# Mutating a minibinder against a STAS/SEC14 domain-containing protein

The target was a STAS/SEC14 domain-containing protein from Cytophagales.

Target sequence: METHKIVTKKGMIYYEESLNALVALWNDRFMLQGEYRETMEQVLELMKSTGASSFITDVRTSKVLSRDQQEYQINEMFPKFIRAGLKRSAYVVPKDVFVQSAIGRAEQELRKYVDVQKFKDLESAKDWVREESIRETQEANNKPEGTDTE

Starting binder sequence: SERAERLIRQMEEALDAISEAPPEEAAEIARITITALRAVQREPDYNDGEFDPDTRELIGLVIDYSEQVVEAAQ

In silico complex, binder last:
Amino acid sequence: METHKIVTKKGMIYYEESLNALVALWNDRFMLQGEYRETMEQVLELMKSTGASSFITDVRTSKVLSRDQQEYQINEMFPKFIRAGLKRSAYVVPKDVFVQSAIGRAEQELRKYVDVQKFKDLESAKDWVREESIRETQEANNKPEGTDTE
Amino acid sequence: SERAERLIRQMEEALDAISEAPPEEAAEIARITITALRAVQREPDYNDGEFDPDTRELIGLVIDYSEQVVEAAQ
Repeated sequence: METHKIVTKKGMIYYEESLNALVALWNDRFMLQGEYRETMEQVLELMKSTGASSFITDVRTSKVLSRDQQEYQINEMFPKFIRAGLKRSAYVVPKDVFVQSAIGRAEQELRKYVDVQKFKDLESAKDWVREESIRETQEANNKPEGTDTE
Repeated sequence: SERAERLIRQMEEALDAISEAPPEEAAEIARITITALRAVQREPDYNDGEFDPDTRELIGLVIDYSEQVVEAAQ
């Protein structure tokens, strides 16, 4: 209840209340399997405690994932996050062709369940999350189809 | 250890080069990286030598990632 932040040697995850989103900023490309699992469990608890429905992941540091880590994402991590209320995921990506491909495989699987988009910078990702949250709220209020703010 | 630190730095440099290269060149760098790291893994005392379990896991991670780079170019 105090701080809505996780700080590790490998990066930081914080809750952005105005977006109802978690933001993950990674500054090391290597994370071993146990370390990765432990960190993701902390992130899951943060999502549950804050009620965040969006996740913004900055992977411009070209985070390296093994096939086993990608399987963990798909088979364990993503289902838990979806069950906790995840509705959309934004990835801030480098221009690196291979990183886009690796993100593409996990992204393709996650995209079956939530809205997933890629962005070149953090502000664009935040803008998208903000706009989608507003649109979703308007739709949930029984079609007040009035003017939105363009 | 000093050797482990040097190897980690070399792996980081290889991954930087892979990330900046076009696909065919990235795959060539990845093949070289796999060959070098597998040679390290074949050392007689690899499991009992200078590399602790975390470093050995990291070597495996970099090999796995490099294999994915090679496969993506095929």

Every structure and binding outcome here was predicted by computation, and none was measured.

## 1. E57K and Y65F

Predicted affinity after E57K and Y65F stood far below that of the starting design, the first incumbent. Binder Glu57 had touched target Leu32 and hydrogen-bonded to the Gln33 backbone, while binder Tyr65 lay against target Val64 and Phe98. The mutant could not be placed reliably, so either the charge reversal or the lost hydroxyl could have been responsible.

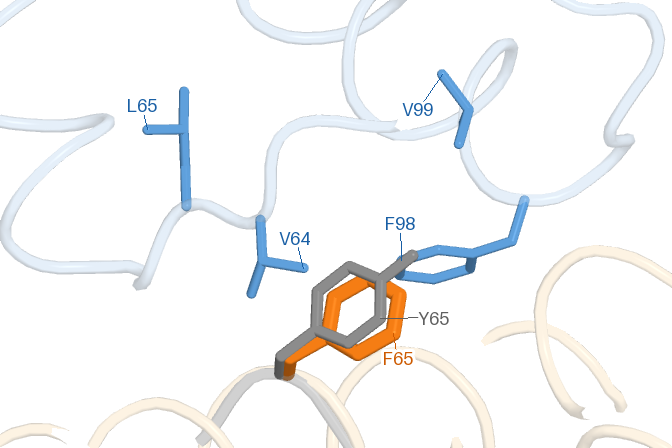
Y65F overlaid on the incumbent's pose near target Val64, Leu65, Phe98 and Val99, with the old side chain gray, the new one orange and target residues blue. In every panel, a dashed line is a polar contact in that particular model; the text goes by what most predictions agree on, which may be fewer bonds.

## 2. E57L and D64E

With E57L and D64E, predicted binding went down sharply. Binder Asp64 had touched target Ser66 and held Arg67 by both a salt bridge and a backbone hydrogen bond. No dependable pose emerged. Glutamate kept the charge but may have been too long, and leucine at 57 could not offer a side-chain hydrogen bond.

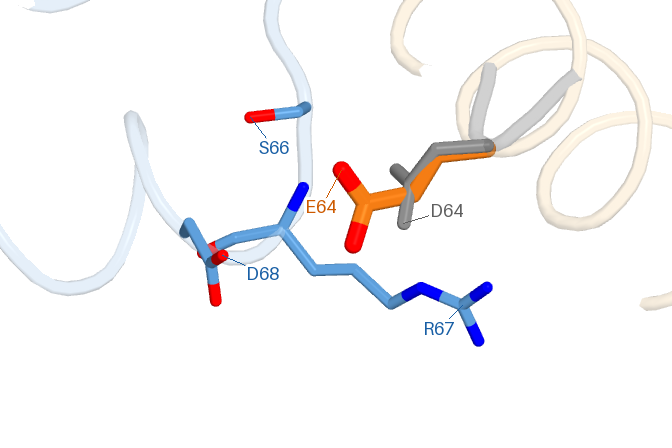
D64E overlaid on the incumbent's pose beside target Ser66, Arg67 and Asp68.

## 3. E20A and D54K

E20A with D54K was predicted to reduce affinity relative to the incumbent. Binder Lys54 still touched target Leu32, Ala20 newly grazed target Asp96, and the binder's Glu12 backbone gained a hydrogen bond to target Arg29. However, binder Tyr65, Val69 and Ala72 all lost contact with target Phe98, a possible cause of the decline.

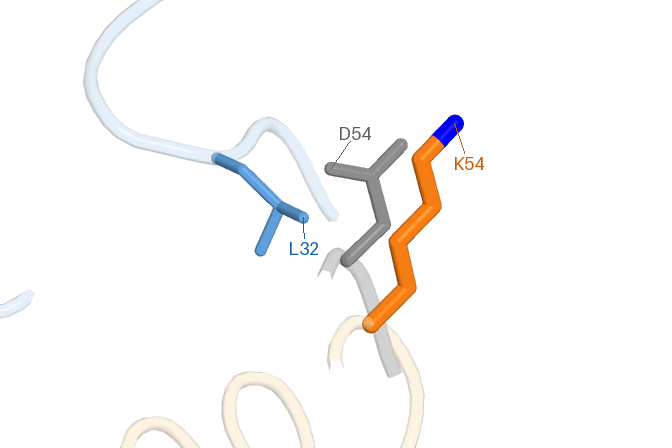
D54K beside target Leu32.

## 4. E12R, V62T and A72K

Calculations indicated that E12R, V62T and A72K strongly disfavored complex formation. Binder Glu12 and Val62 had rested on target Phe30, and Ala72 on target Phe98. The mutant's placement was uncertain, but a hydroxyl at 62 or a charge at 72 may have suited those aromatic surfaces poorly.

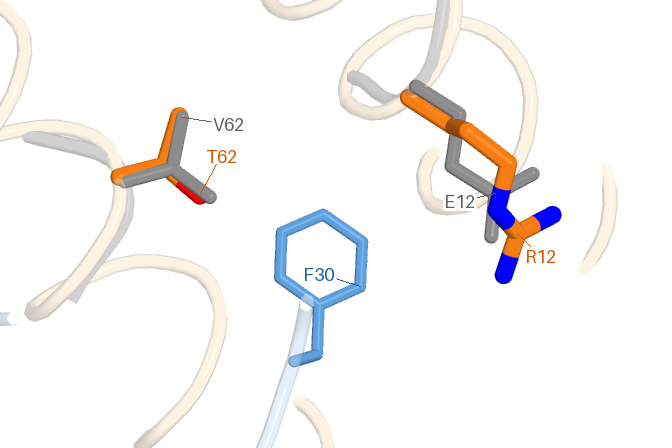
E12R and V62T overlaid on the incumbent's pose around target Phe30.

## 5. D64V and E71S

When D64V and E71S were modeled, the complex was greatly destabilized and lacked a trustworthy pose. Binder Glu71 had only brushed target Arg67, whereas Asp64 had bonded to it twice. Losing the carboxylate at 64 seemed the likelier cause, though it was not tested alone.

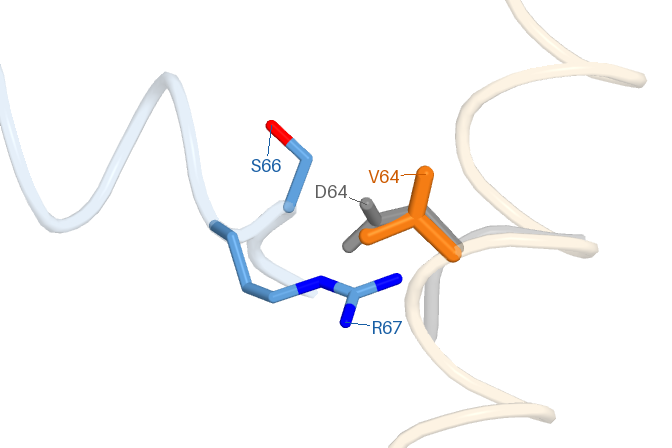
D64V overlaid on the incumbent's pose beside target Ser66 and Arg67.

## 6. D16I, E67R and E71D

Once the binder acquired D16I, E67R and E71D, the predicted complex was much less stable. Binder Asp16 and Glu67 had formed salt bridges with target Arg29 and Arg67, respectively. No clear pose remained to inspect, but neither bridge was chemically possible any longer, and the new arginine may have repelled the target's.

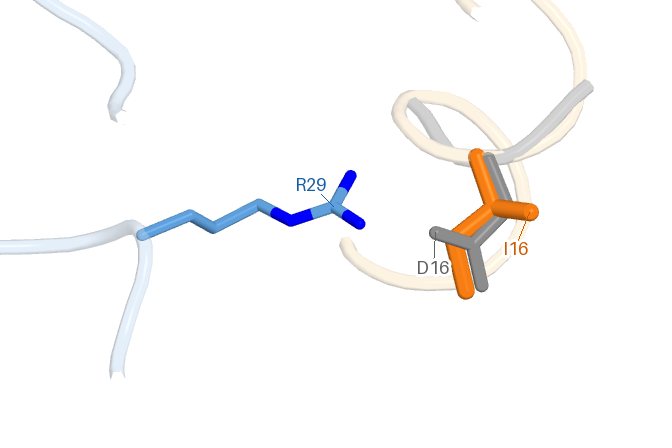
D16I overlaid on the incumbent's pose beside target Arg29.

## 7. E12A, D16E and A72S

Computed affinity after E12A, D16E and A72S stood well below the incumbent's by a large margin. The original residues had met target Phe30, Arg29 and Phe98, respectively. The mutations shortened one side chain, lengthened an acid and added a hydroxyl, but without a credible pose the cause stayed unclear.

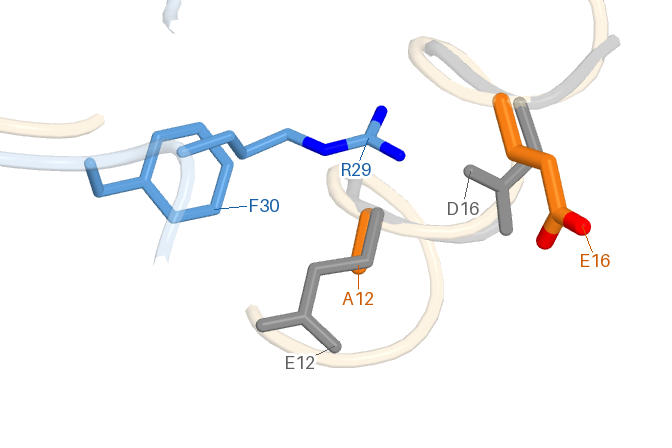
E12A and D16E overlaid on the incumbent's pose near target Arg29 and Phe30.

## 8. E57W, Q68F and A72M

With E57W, Q68F and A72M, modeled binding fell steeply, and the pose was unresolved. Binder Gln68 had hydrogen-bonded to the target's Leu65 backbone and to its Gln70 and Arg105 side chains. Phenylalanine could not replace that network, and three bulkier residues may also have crowded the interface.

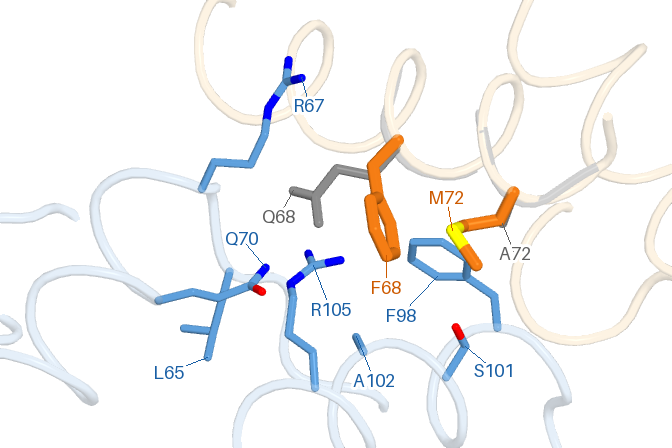
Q68F and A72M overlaid on the incumbent's pose among target Leu65, Arg67, Gln70, Phe98, Ser101, Ala102 and Arg105.

## 9. S19Q and P44I

S19Q with P44I was predicted to enhance affinity, and this mutant became the incumbent. Binder Ser19 had merely touched target Asp96. The longer Gln19 kept that contact and hydrogen-bonded to both the backbone and side chain of target Ser62. The binder's Glu12 backbone also bonded to target Arg29. Glutamine's reach plausibly helped, although position 44, away from the target, could have contributed through the fold.

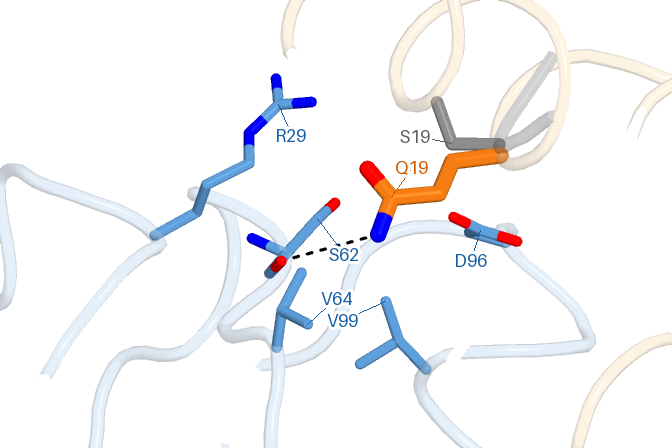
S19Q among target Arg29, Ser62, Val64, Asp96 and Val99.

## 10. E12Y, E20K and Y65N

Calculations indicated that E12Y, E20K and Y65N favored complex formation, so all three were carried forward. Binder Tyr12 lay against target Arg29 and Phe30 and hydrogen-bonded to the Phe30 backbone. Binder Asn65 touched Phe30 and bonded to the target's Val64 backbone, while Lys20 made no lasting contact.

The pose shifted, bringing binder Leu61 against target Phe30 and Leu32 and Leu15 against target Lys63. Fuller coverage of Phe30 may have outweighed the losses, which included binder Asp16's salt bridge to target Arg29 and Gln19's bond to the target's Ser62 backbone.

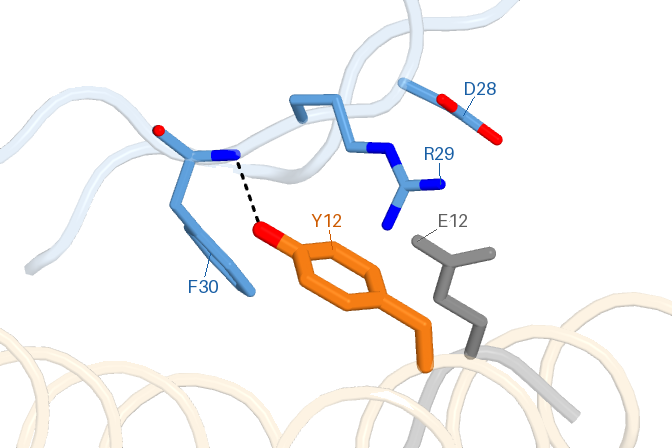
E12Y beside target Asp28, Arg29 and Phe30.

## 11. Y12Q, D54F and L58W

When Y12Q, D54F and L58W were modeled, the complex was severely destabilized, and the binder sat differently. Positions 12 and 58 left target Phe30, and 54 left target Leu32. All three now touched target Leu25, and binder Trp58 hydrogen-bonded to target Thr61. The large rings may not have fitted the original site, and the new contacts apparently did not compensate.

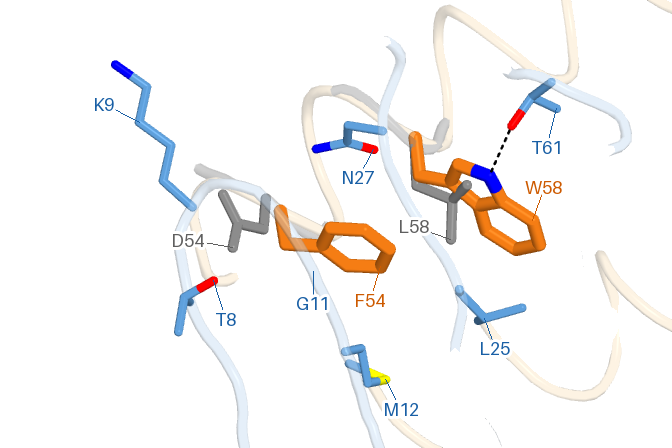
D54F and L58W, with the old binder overlaid on the new pose, near target Thr8, Lys9, Gly11, Met12, Leu25, Asn27 and Thr61.

## 12. L15E and N65Y

Once the binder acquired L15E and N65Y, the computed complex was far less stable. Binder Glu15 kept leucine's contacts with target Phe30 and Lys63, but placed a charge by the ring without forming a salt bridge to the lysine. Binder Tyr65 touched target Phe30 and Val64 but lost asparagine's backbone hydrogen bond. Since earlier incumbents had tolerated Tyr65, the charge at 15 was the stronger suspect.

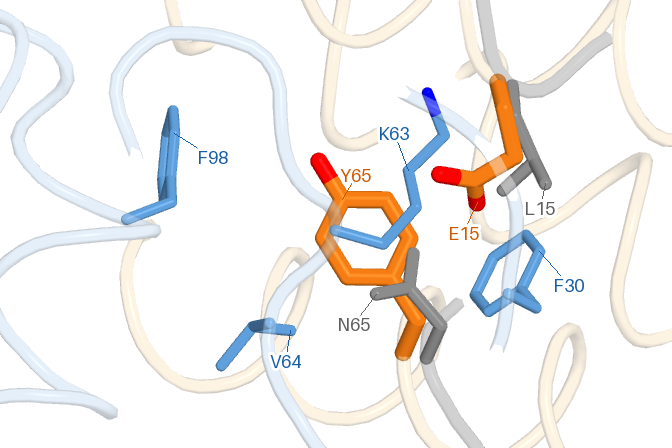
N65Y and L15E near target Phe30, Lys63, Val64 and Phe98.

## 13. L15F, E57K and L61A

Predicted affinity after L15F, E57K and L61A stood far below the incumbent's, with no reliable placement. Binder Leu61 had spanned target Phe30 and Leu32, and alanine was probably too short to do so. The added bulk at 15 and the charge reversal at 57 could also have hurt.

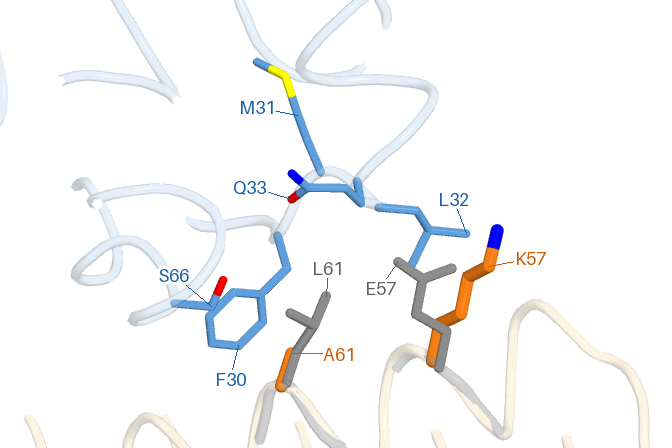
L61A and E57K overlaid on the incumbent's pose along target Phe30, Met31, Leu32, Gln33 and Ser66.

## 14. I8T, L15A and V69A

With I8T, L15A and V69A, predicted binding went up, making a new incumbent. Binder Ala15 still touched target Phe30 and Lys63, Ala69 lost valine's contact with target Phe98, and position 8 stayed off the interface.

Smaller side chains may have let the first helix settle. Binder Asp16 gained a salt bridge to target Lys63, despite nearing the like-charged target Asp28, and Gln19 recovered its bond to the target's Ser62 backbone. Binder Asn65 lost its bond to target Val64, suggesting that bond was dispensable.

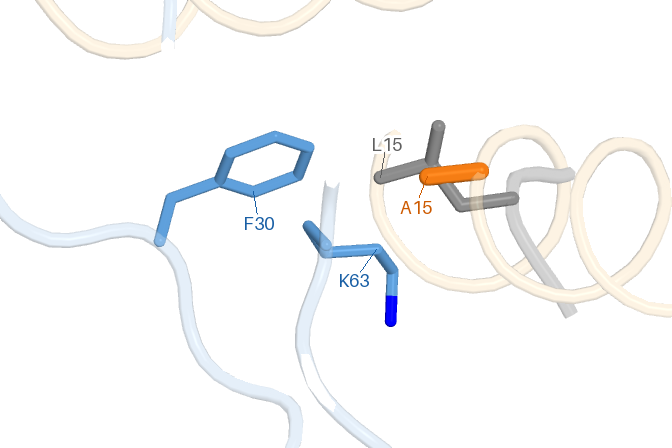
L15A beside target Phe30 and Lys63.

## 15. G49P and D54E

G49P with D54E was predicted to enhance affinity, and both were kept. Binder Glu54 touched target Leu32 just as aspartate had, and loop position 49 made no steady contact, so the contacts did not explain the gain. Proline may have stiffened the loop, or glutamate may have suited the helix better.

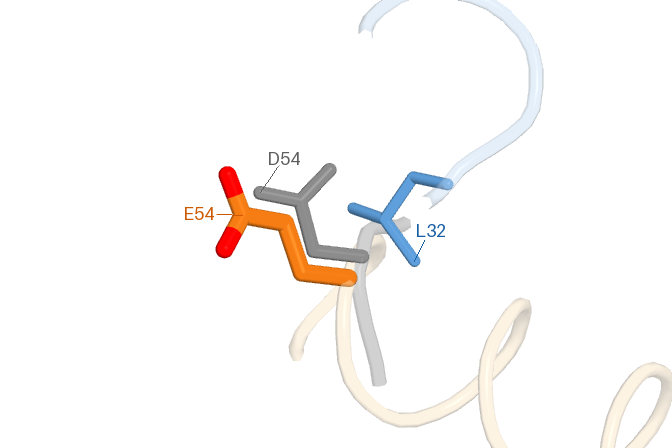
D54E beside target Leu32.

## 16. P23D, E54D and L61N

Calculations indicated that P23D, E54D and L61N heavily disfavored complex formation, leaving the pose in doubt. Binder Pro23 had rested on target Phe98, and Leu61 on target Phe30 and Leu32. Earlier incumbents had carried Asp54, so polar groups at the two hydrophobic contacts were the likelier problem.

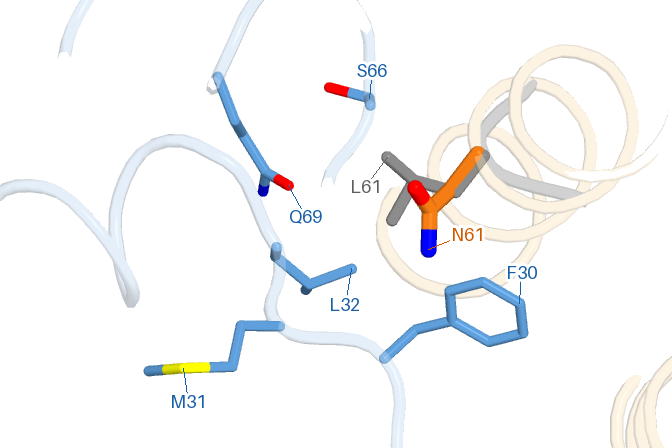
L61N overlaid on the incumbent's pose near target Phe30, Met31, Leu32, Ser66 and Gln69.

## What the predictions favored

The best design was mutant 15, which carried I8T, E12Y, L15A, S19Q, E20K, P44I, G49P, D54E, Y65N and V69A. It had a confidently modeled interface and was predicted to bind far better than the start.

Final binder sequence: SERAERLTRQMYEAADAIQKAPPEEAAEIARITITALRAVQREIDYNDPEFDPETRELIGLVIDNSEQAVEAAQ

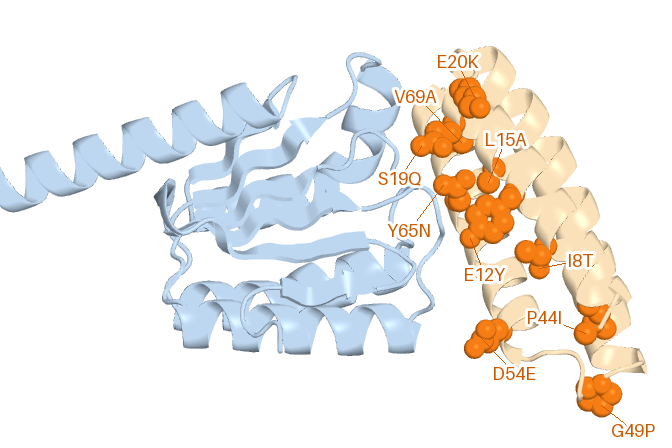
The final complex, with the target pale blue, the binder pale orange and side chains that differ from the start as orange spheres.

No mutation was tested alone, so each preference was an inference. The predictions favored surrounding target Phe30 with an aromatic residue at binder position 12, small side chains at 15 and 65 (alanine and asparagine), and aliphatic Leu58, Leu61 and Val62. Binder Leu61, Glu54 and Glu57 covered target Leu32, with Glu57 also bonding to the Gln33 backbone, and binder Pro23 met target Phe98.

Around this core, the models favored acids facing the target's basic residues: binder Asp64 and Glu67 for Arg67, and Asp16 for Lys63. They also favored long, neutral hydrogen-bonding side chains, with binder Gln19 reaching target Thr61, Ser62 and Lys63, and Gln68 reaching target Leu65 and Gln70.

The predictions argued against combinations that replaced binder Glu57, Asp64, Glu67 or Gln68, shrank Leu61 or made it polar, put a charge at 15 or 23, or introduced large rings at 15, 54 or 58.